# An Antibody Fv Against a Bacillus Group-Specific Protein

The starting design was an antibody Fv of 223 residues, set against strands, loops and a helix of a group-specific protein from Bacillus. All structures were predicted, and every effect on binding was computed from them rather than measured.

Target sequence: MTFEDNRKLGIQQGCIVITDQSQYLVVKKNENYSLLSIATAECINFEVSLEHLEEMVQVDLKEKIQDIIPPENIKIVAQNRI

Starting design: VH: QVQLQESGPGLVKPSETLSLTCTVSGFSHSNLWIHWVRQAPGKGLEWLGVINSDGTTTYNTPFTSRLTISVDTSKNQFSLKLSSVTAADTAVYYCAREITSYLDHWGQGTLVTVSS VL: EIVLTQSPDFQSVTPKEKVTITCRASQSVRSLLHWYQQKPDQSPKLLIKHATTLVSGIPSRFSGSGSGTDFTLTINSLEAEDAATYYCQQGRNGRATFGQGTKLEIK

The predicted pose of the binder on its target:
């Protein structure tokens, strides 16, 4: 196993992309990738390679990427709802 | 709730400048994308252009020489100016907010008639 | 420039029938194709976003399909209030191009 600086990996399967307007989970179907909105659970079906997702967010959705959270830095916590 | 309202004079003389304002209210964030769309009587929807709250604009190609879209961010007001108007510019003018490439909220529209 | 062509321009339809409206893009718009309903003297109303996603509050008789260049809006079991003009809109490259519209009337 080799360590490299993960700050350069960018968008990958299972990461969360935080923009100025939304938060997306990067999901894979077959060999292509799409964005799942965290707030709405709605999928935007881009069906593109990982390389193209960043462009799609900035150009097509017109959102500014603020952060990319790697899958290993994500924790899902279920809490009681009242 | 996001709400948009168009305002401006309903009658403009030929060769003059059509000037409209879109006021956006309700819950919003700083990265706001507002489109202008018009509809001539009995015709389809025609996209004019879009502006971000930071002032970035994109215009539909036929209008690049006559159209200016601007913003006053302190008031959430978006302006449209169309110069050298003719009768062909008679239409209902809408402003609309973009989310993820679609227009989710539309103003009521304002009719502008170009007539002597 | 991406051109959207709708078909048909006009259709007169019997209530409870299935209606199909198509939108063809001159270039791929992926899933960035949206459908609007407009009744006389009203603003357009969003029905379908991202080709297939039904907007909250829109009746389930409306559905959208397609990707790339060929898209379809379907109304299952047409109702009288569905008489309106329908537009497709693409949002690729930061633009918002519309189709020419399809007017539906009730027989």
């Amino acid at each position: 196993m080799t360590f490299e600086d993960n700050r350069k990996l960018g968008i990958q399967q299972g990461c969360i992309v935080i923009t100025d307007q939304s938060q997306y989970l990067v999901v894979k179907k077959n060999e292509n990738y799409s964005l799942l909105s965290i707030a709405t659970a709605e999928c935007i079906n881009f069906e593109v390679s990982l390389e193209h997702l960043e462009e799609m967010v900035q150009v097509d959705l017109k959102e500014k990427i603020q952060d990319i959270i790697p899958p290993e830095n994500i924790k899902i916590v279920a809490q009681n709802r009242i | 709730q996001v709400q948009l309202q168009e305002s401006g004079p309903g009658l403009v003389k030929p060769s003059e400048t059509l000037s409209l304002t879109c006021t956006v209210s309700g819950f919003s964030h700083s990265n706001l994308w507002i489109h202008w769309v018009r509809q001539a009587p009995g015709k389809g929807l025609e996209w004019l252009g879009v502006i971000n709250s930071d002032g970035t604009t994109t215009y539909n190609t036929p209008f690049t020489s006559r159209l200016t879209i601007s913003v006053d961010t302190s008031k959430n007001q978006f302006s449209l100016k169309l110069s050298s108007v003719t009768a062909a510019d008679t239409a209902v003018y809408y402003c609309a907010r973009e989310i993820t490439s679609y227009l989710d909220h539309w103003g009521q529209g304002t009719l502008v008639t170009v007539s002597s | 420039e991406i051109v959207l062509t709708q078909s048909p321009d006009f259709q007169s339809v019997t209530p409870k029938e299935k209606v199909t409206i198509t939108c063809r893009a001159s270039q791929s718009v992926r899933s960035l194709l949206h459908w609007y309903q407009q009744k006389p003297d009203q603003s357009p109303k969003l029905l379908i976003k991202h080709a297939t996603t039904l907007v909250s509050g829109i009746p389930s008789r409306f559905s959208g399909s397609g990707s790339g260049t060929d898209f379809t809006l379907t109304i299952n079991s047409l109702e009288a209030e569905d008489a309106a003009t329908y537009y497709c809109q693409q949002g690729r490259n930061g633009r918002a191009t519309f189709g020419q519209g399809t007017k539906l009337e009730i027989k």

Residues are numbered sequentially along each chain, not by an antibody convention.

Heavy-chain Asn31 hydrogen-bonded to target Asp20 and, through its backbone, to Gln21. Heavy-chain Trp33 and Glu98 lay against target Lys62, Asp54 paired with target Lys64, and Thr100 rested on target Ile44 and Leu61.

Light-chain Arg30, Ser31, Leu32, Lys49, His50 and Thr53 lined the target segment from Glu42 to Val48. The backbones of light-chain Asn93 and Gly94 hydrogen-bonded to target Asp60 and Lys62, respectively.

## The polar contacts around target Asp20, Asn45 and Lys62

Changing heavy-chain asparagine 31 and tryptophan 33 both to glutamine gave a far poorer predicted binder than the starting design, which served as the baseline. Asn31 had bonded to target Asp20, while Trp33 had covered target Lys62 and bonded to its backbone. The variant could not be placed reliably, so its contacts were unknown, and neither change could be singled out.

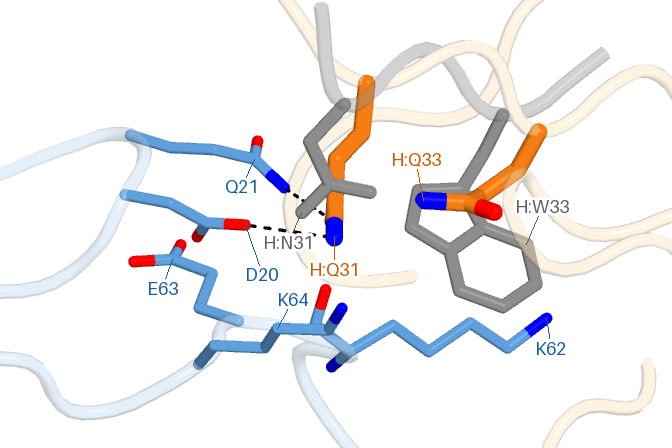
Heavy-chain asparagine 31 and tryptophan 33 to glutamine, with old side chains in gray, new ones in orange, and target Asp20, Gln21, Lys62, Glu63 and Lys64 in blue. Only one of the repeated predictions is pictured each time, with dashes for its possible hydrogen bonds; the text goes by what most predictions agree on, which may be fewer bonds.

A variant combining heavy-chain glutamate 98 to isoleucine with light-chain glycine 94 to asparagine scored far below the baseline. Glu98 had formed a salt bridge with target Lys62, which the Gly94 backbone also held. No dependable complex emerged. Losing the charge partner was a plausible cause, though a side chain at position 94 may also have interfered.

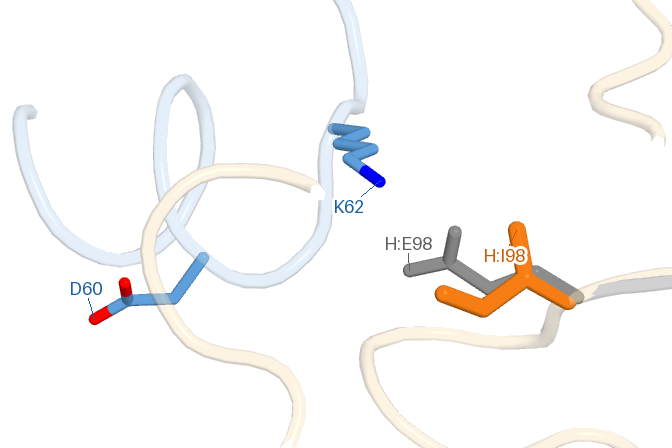
Heavy-chain glutamate 98 to isoleucine, laid onto the earlier design's pose, with target Asp60 and Lys62.

Heavy-chain asparagine 31 to aspartate, made alone, was strongly disfavored by the calculation, and the binding geometry became uncertain. Aspartate is close to asparagine in shape but exchanges a hydrogen-bond donor for a negative charge. Beside target Asp20, that probably turned an attraction into a repulsion.

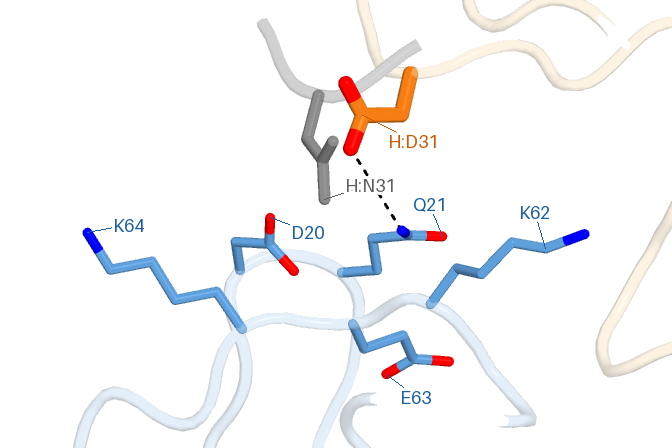
Heavy-chain asparagine 31 to aspartate, with target Asp20, Gln21 and Lys62 to Lys64.

With light-chain serine 31 changed to threonine, the Fv was expected to be a weaker binder. Ser31 had fitted against target Asn45 and bonded to its backbone. Threonine keeps the hydroxyl, but its extra methyl group may have crowded this close approach; the model was too uncertain to confirm it.

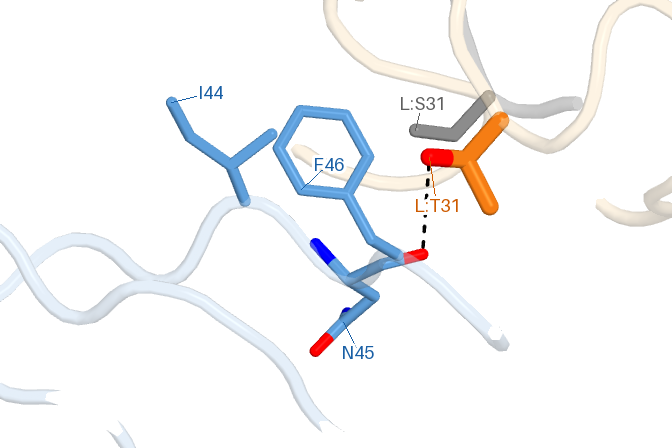
Light-chain serine 31 to threonine, beside target Ile44, Asn45 and Phe46.

Heavy-chain tryptophan 33 to threonine produced a much poorer predicted binder, with no settled position on the target. The indole had offered both a broad face for the aliphatic part of target Lys62 and a donor for its backbone. Threonine was presumably too short to do both jobs.

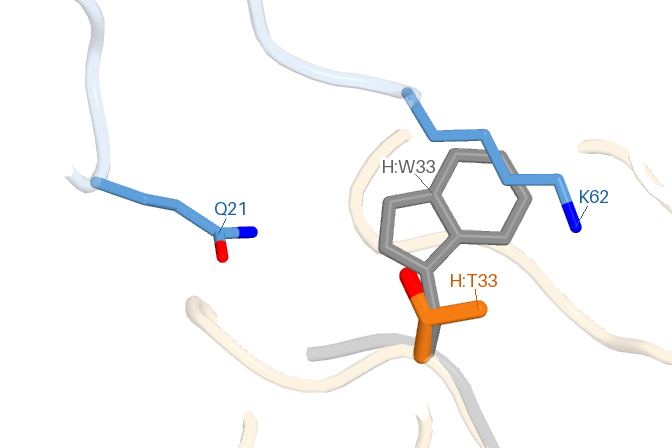
Heavy-chain tryptophan 33 to threonine, laid onto the earlier design's pose, with target Gln21 and Lys62.

Light-chain arginine 92 to glycine, together with asparagine 93 to glutamine, scored below the baseline. Arg92 had only grazed target Asp60, to which the Asn93 backbone bonded. The new contacts could not be established. A more flexible loop might have weakened that bond, but the two changes were not tested separately.

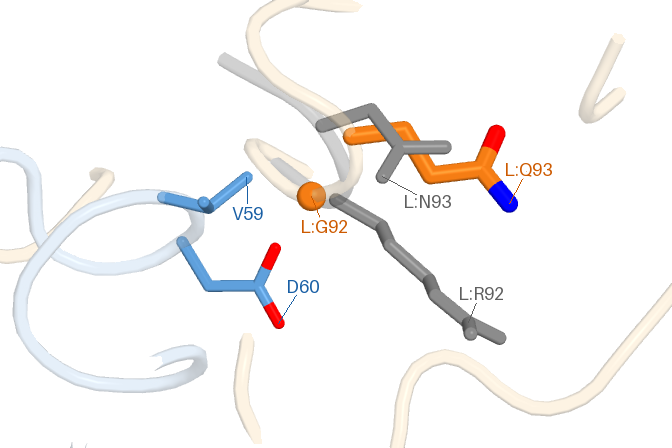
Light-chain arginine 92 to glycine and asparagine 93 to glutamine, near target Val59 and Asp60.

When heavy-chain histidine 29 and asparagine 31 both became aspartate, the variant was expected to bind far more weakly. His29 had made no lasting contact, whereas Asn31 had bonded to target Asp20. The complex was poorly defined, and the change at position 31, already very costly alone, could have accounted for the result.

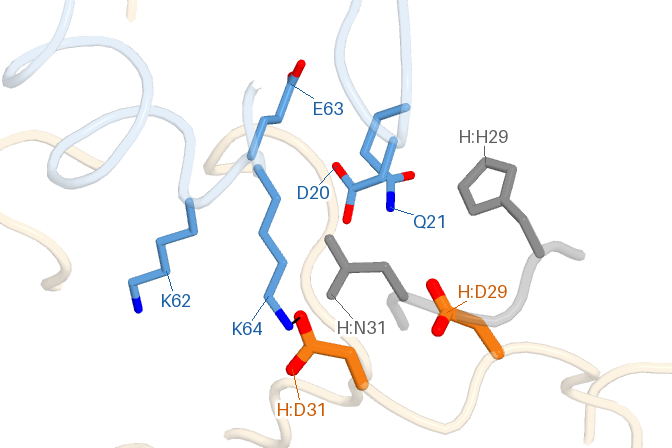
Heavy-chain histidine 29 and asparagine 31 to aspartate, with target Asp20, Gln21 and Lys62 to Lys64.

Pairing light-chain asparagine 93 to histidine with arginine 95 to aspartate was disfavored by the calculation. Asn93 had held target Asp60 through its backbone, and Arg95 had brushed target Lys62. An added negative charge in the loop facing Asp60 may have been unwelcome, but without a trustworthy structure the cause stayed open.

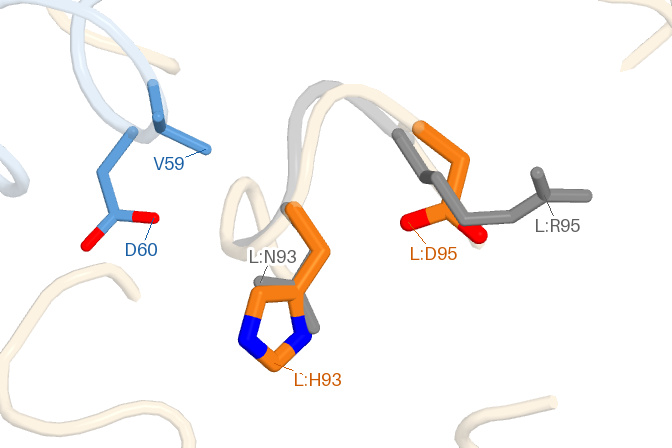
Light-chain asparagine 93 to histidine and arginine 95 to aspartate, near target Val59 and Asp60.

## The heavy-chain rim and CDR-H3

Heavy-chain serine 30 to threonine scored about level with the baseline and was not kept. Neither residue touched the target consistently, so the added methyl group apparently had little to act on.

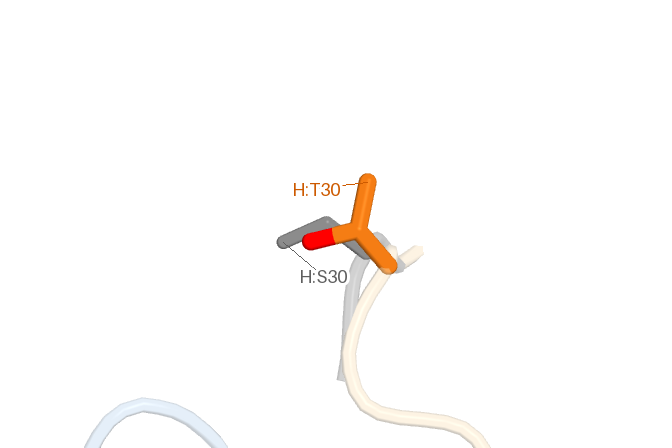
Heavy-chain serine 30 to threonine, with no target residue close enough to be drawn.

Heavy-chain threonine 100 to serine gave a better predicted binder, which became the baseline. Threonine had leaned on target Ile44 and Leu61, whereas serine hydrogen-bonded to target Glu63. Removing the methyl group probably freed the hydroxyl to face the carboxylate, a gain that seemed to outweigh the lost nonpolar contact.

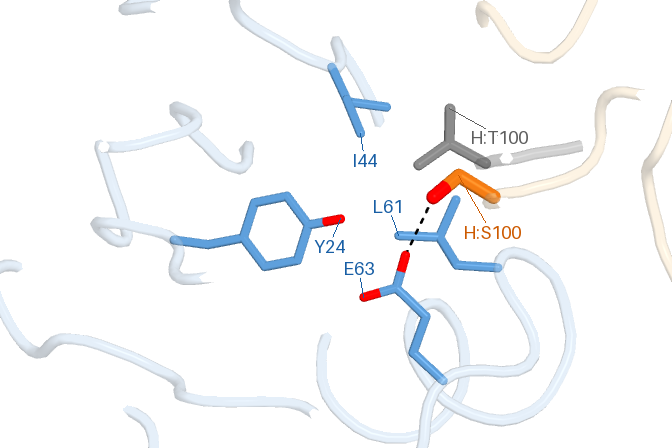
Heavy-chain threonine 100 to serine, among target Tyr24, Ile44, Leu61 and Glu63.

On this baseline, heavy-chain isoleucine 99 to threonine left predicted binding essentially unchanged, and isoleucine was retained. Both side chains merely skimmed target Gln21, which suggested little preference between a nonpolar and a polar group there.

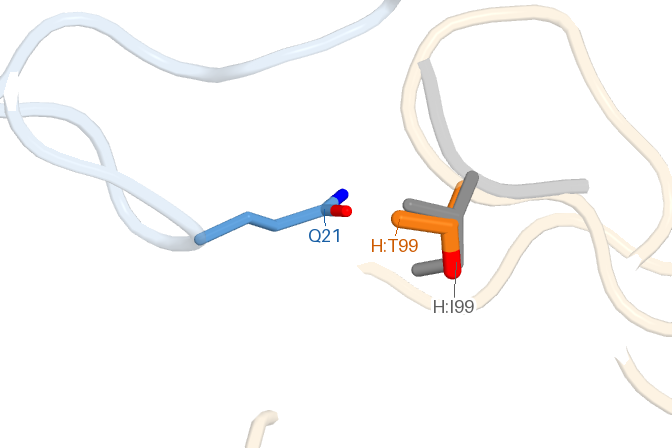
Heavy-chain isoleucine 99 to threonine, beside target Gln21.

## CDR-L3 beside target Asp60

Light-chain asparagine 93 to leucine was neither favored nor disfavored by the calculation and was not carried forward. The bond to target Asp60 survived, as it came from the backbone and needed no side-chain amide. Elsewhere, light-chain Arg30 lost a hydrogen bond to the backbone of target Phe46, at no evident net cost.

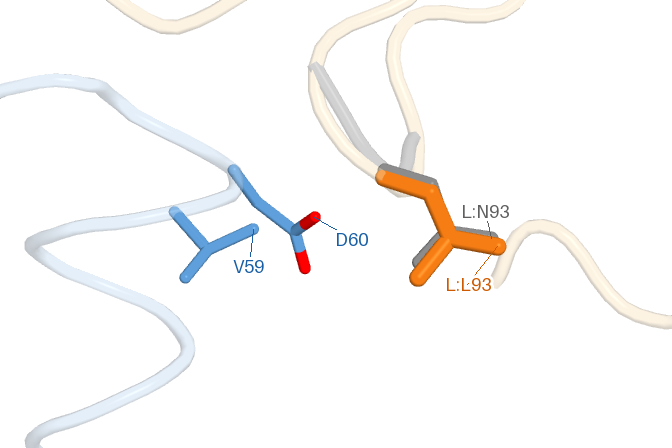
Light-chain asparagine 93 to leucine, near target Val59 and Asp60.

Light-chain glycine 91 to asparagine scored above the baseline and was adopted alongside heavy-chain Ser100. Glycine had made glancing contact with target Asp60, and asparagine did the same with target Lys62, which explained little. Light-chain Leu32, however, gained contact with target Leu61, while Gly94 lost its backbone bond to target Lys62. The benefit may therefore have come from a shift in how the light chain sat.

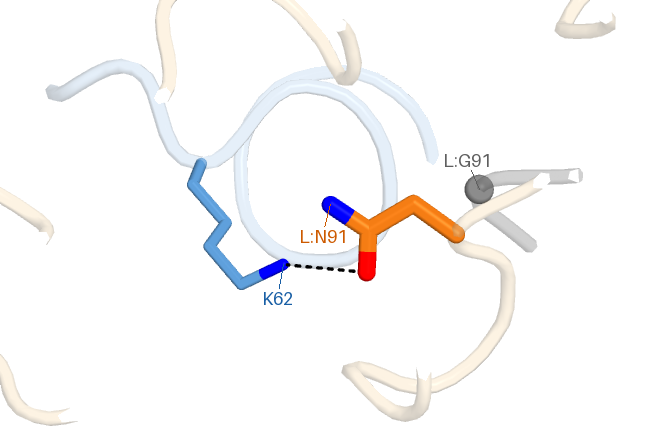
Light-chain glycine 91 to asparagine, beside target Lys62.

## The interface from target Asp20 to Glu47

Changing heavy-chain histidine 29 to arginine and glutamate 98 to tryptophan yielded a far poorer predicted binder, whose placement was unresolved. His29 had lightly touched target Asp20, and Glu98 had still paired with target Lys62. As with isoleucine at position 98, the missing salt bridge was the likely cause, although both variants carried a second change.

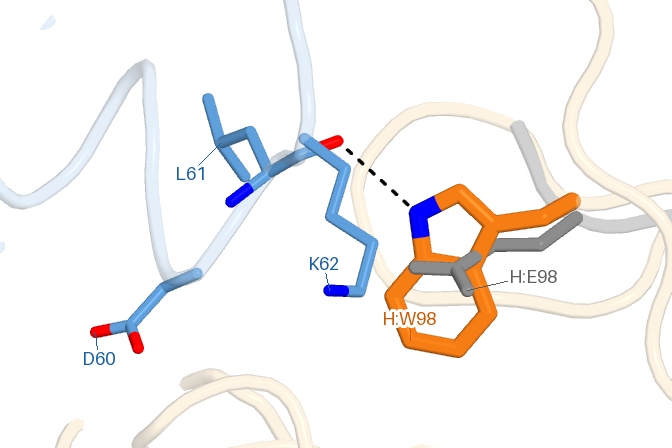
Heavy-chain glutamate 98 to tryptophan, with target Asp60, Leu61 and Lys62.

The variant with heavy-chain asparagine 31 to tyrosine and light-chain threonine 53 to leucine was expected to be a weaker binder. In the baseline, Asn31 had bonded to target Asp20 and the Lys62 backbone and lain against Lys64. Tyrosine touched Asp20 and Lys64 but made neither bond, while leucine met target Glu42 as threonine had. Heavy-chain Trp33 regained its bond to the target Lys62 backbone, but light-chain Arg30 and Leu32 lost their packing against target Phe46 and Leu61, respectively. The missing amide bonds offered one explanation, though the two changes could not be separated.

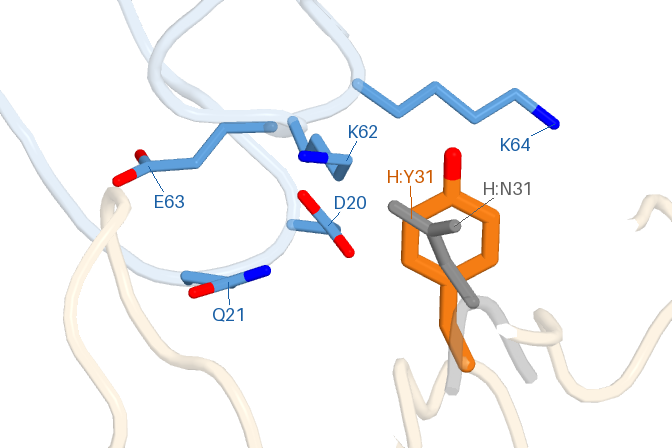
Heavy-chain asparagine 31 to tyrosine, with target Asp20, Gln21 and Lys62 to Lys64.

Heavy-chain serine 100 to valine scored far below the baseline and gave no credible arrangement of the complex. Valine branches like threonine but lacks the hydroxyl that serine had offered to target Glu63. The order of serine, then threonine, then valine suggested that this site rewarded both polarity and small size.

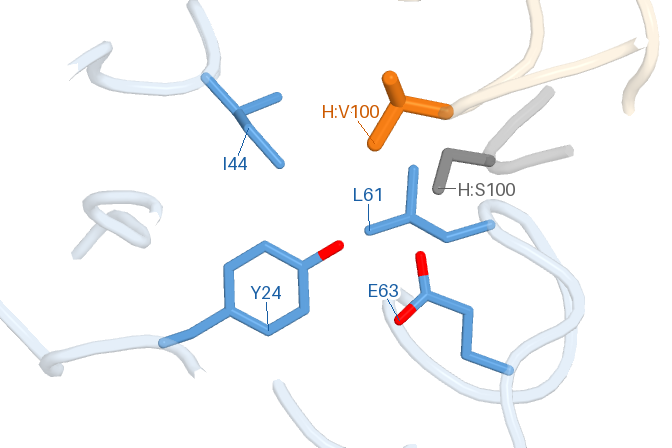
Heavy-chain serine 100 to valine, among target Tyr24, Ile44, Leu61 and Glu63.

Heavy-chain histidine 29 to aspartate, combined with light-chain arginine 30 to serine, was favored by the calculation, and both changes were kept. Aspartate gave up the histidine's faint contact with target Asp20. Serine replaced the arginine's packing against target Phe46 and Val48 with a hydrogen bond to the backbone of target Glu47, and light-chain Arg92 settled against target Asp60. These contacts pointed to the light-chain change, but no variant isolated it.

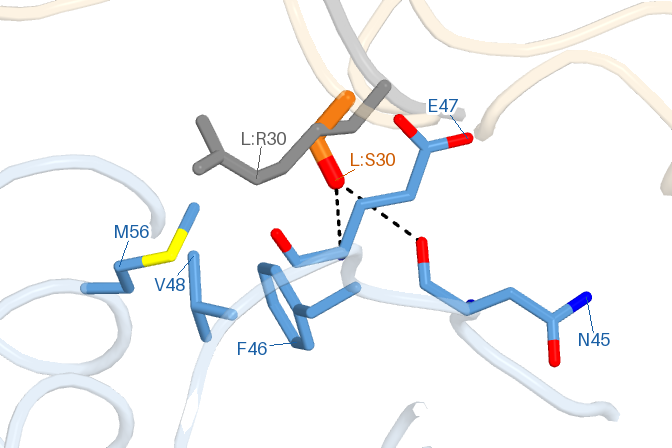
Light-chain arginine 30 to serine, with target Asn45, Phe46, Glu47, Val48 and Met56.

## The whole interface

That variant was the best of the series and a far better predicted binder than the start, with moderate confidence in its modelled interface. It carried heavy-chain histidine 29 to aspartate and threonine 100 to serine, with light-chain arginine 30 to serine and glycine 91 to asparagine.

Final design: VH: QVQLQESGPGLVKPSETLSLTCTVSGFSDSNLWIHWVRQAPGKGLEWLGVINSDGTTTYNTPFTSRLTISVDTSKNQFSLKLSSVTAADTAVYYCAREISSYLDHWGQGTLVTVSS VL: EIVLTQSPDFQSVTPKEKVTITCRASQSVSSLLHWYQQKPDQSPKLLIKHATTLVSGIPSRFSGSGSGTDFTLTINSLEAEDAATYYCQQNRNGRATFGQGTKLEIK

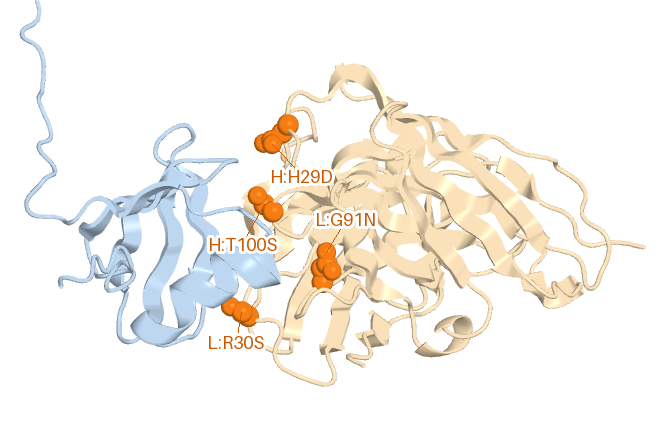
The final complex, with the target in pale blue, the binder in pale orange, and side chains that differ from the start as orange spheres.

The predictions favored a binder that held target Lys62 with a large aromatic ring at heavy-chain position 33 and, on the evidence of paired changes, a carboxylate at position 98. Nearby, they favored compact hydrogen-bond donors facing the target's acids: heavy-chain Asn31 for target Asp20 and heavy-chain Ser100 for target Glu63.

In the light chain, the preferred design used serines at positions 30 and 31 to reach the target backbone, nonpolar Leu32 to cover target Phe46 and Leu61, and asparagine at position 91. Light-chain Lys49 and Arg92 formed salt bridges with target Glu42 and Asp60, although neither was tested alone. Heavy-chain positions 30 and 99 tolerated threonine, and light-chain position 93 tolerated leucine.

The calculations argued against a negative charge at heavy-chain position 31, a small replacement for heavy-chain Trp33, and leaving target Lys62 without a charge partner. They also disfavored beta-branched side chains at light-chain position 31 and heavy-chain position 100, where a small, unbranched hydroxyl group was predicted to suit the target best.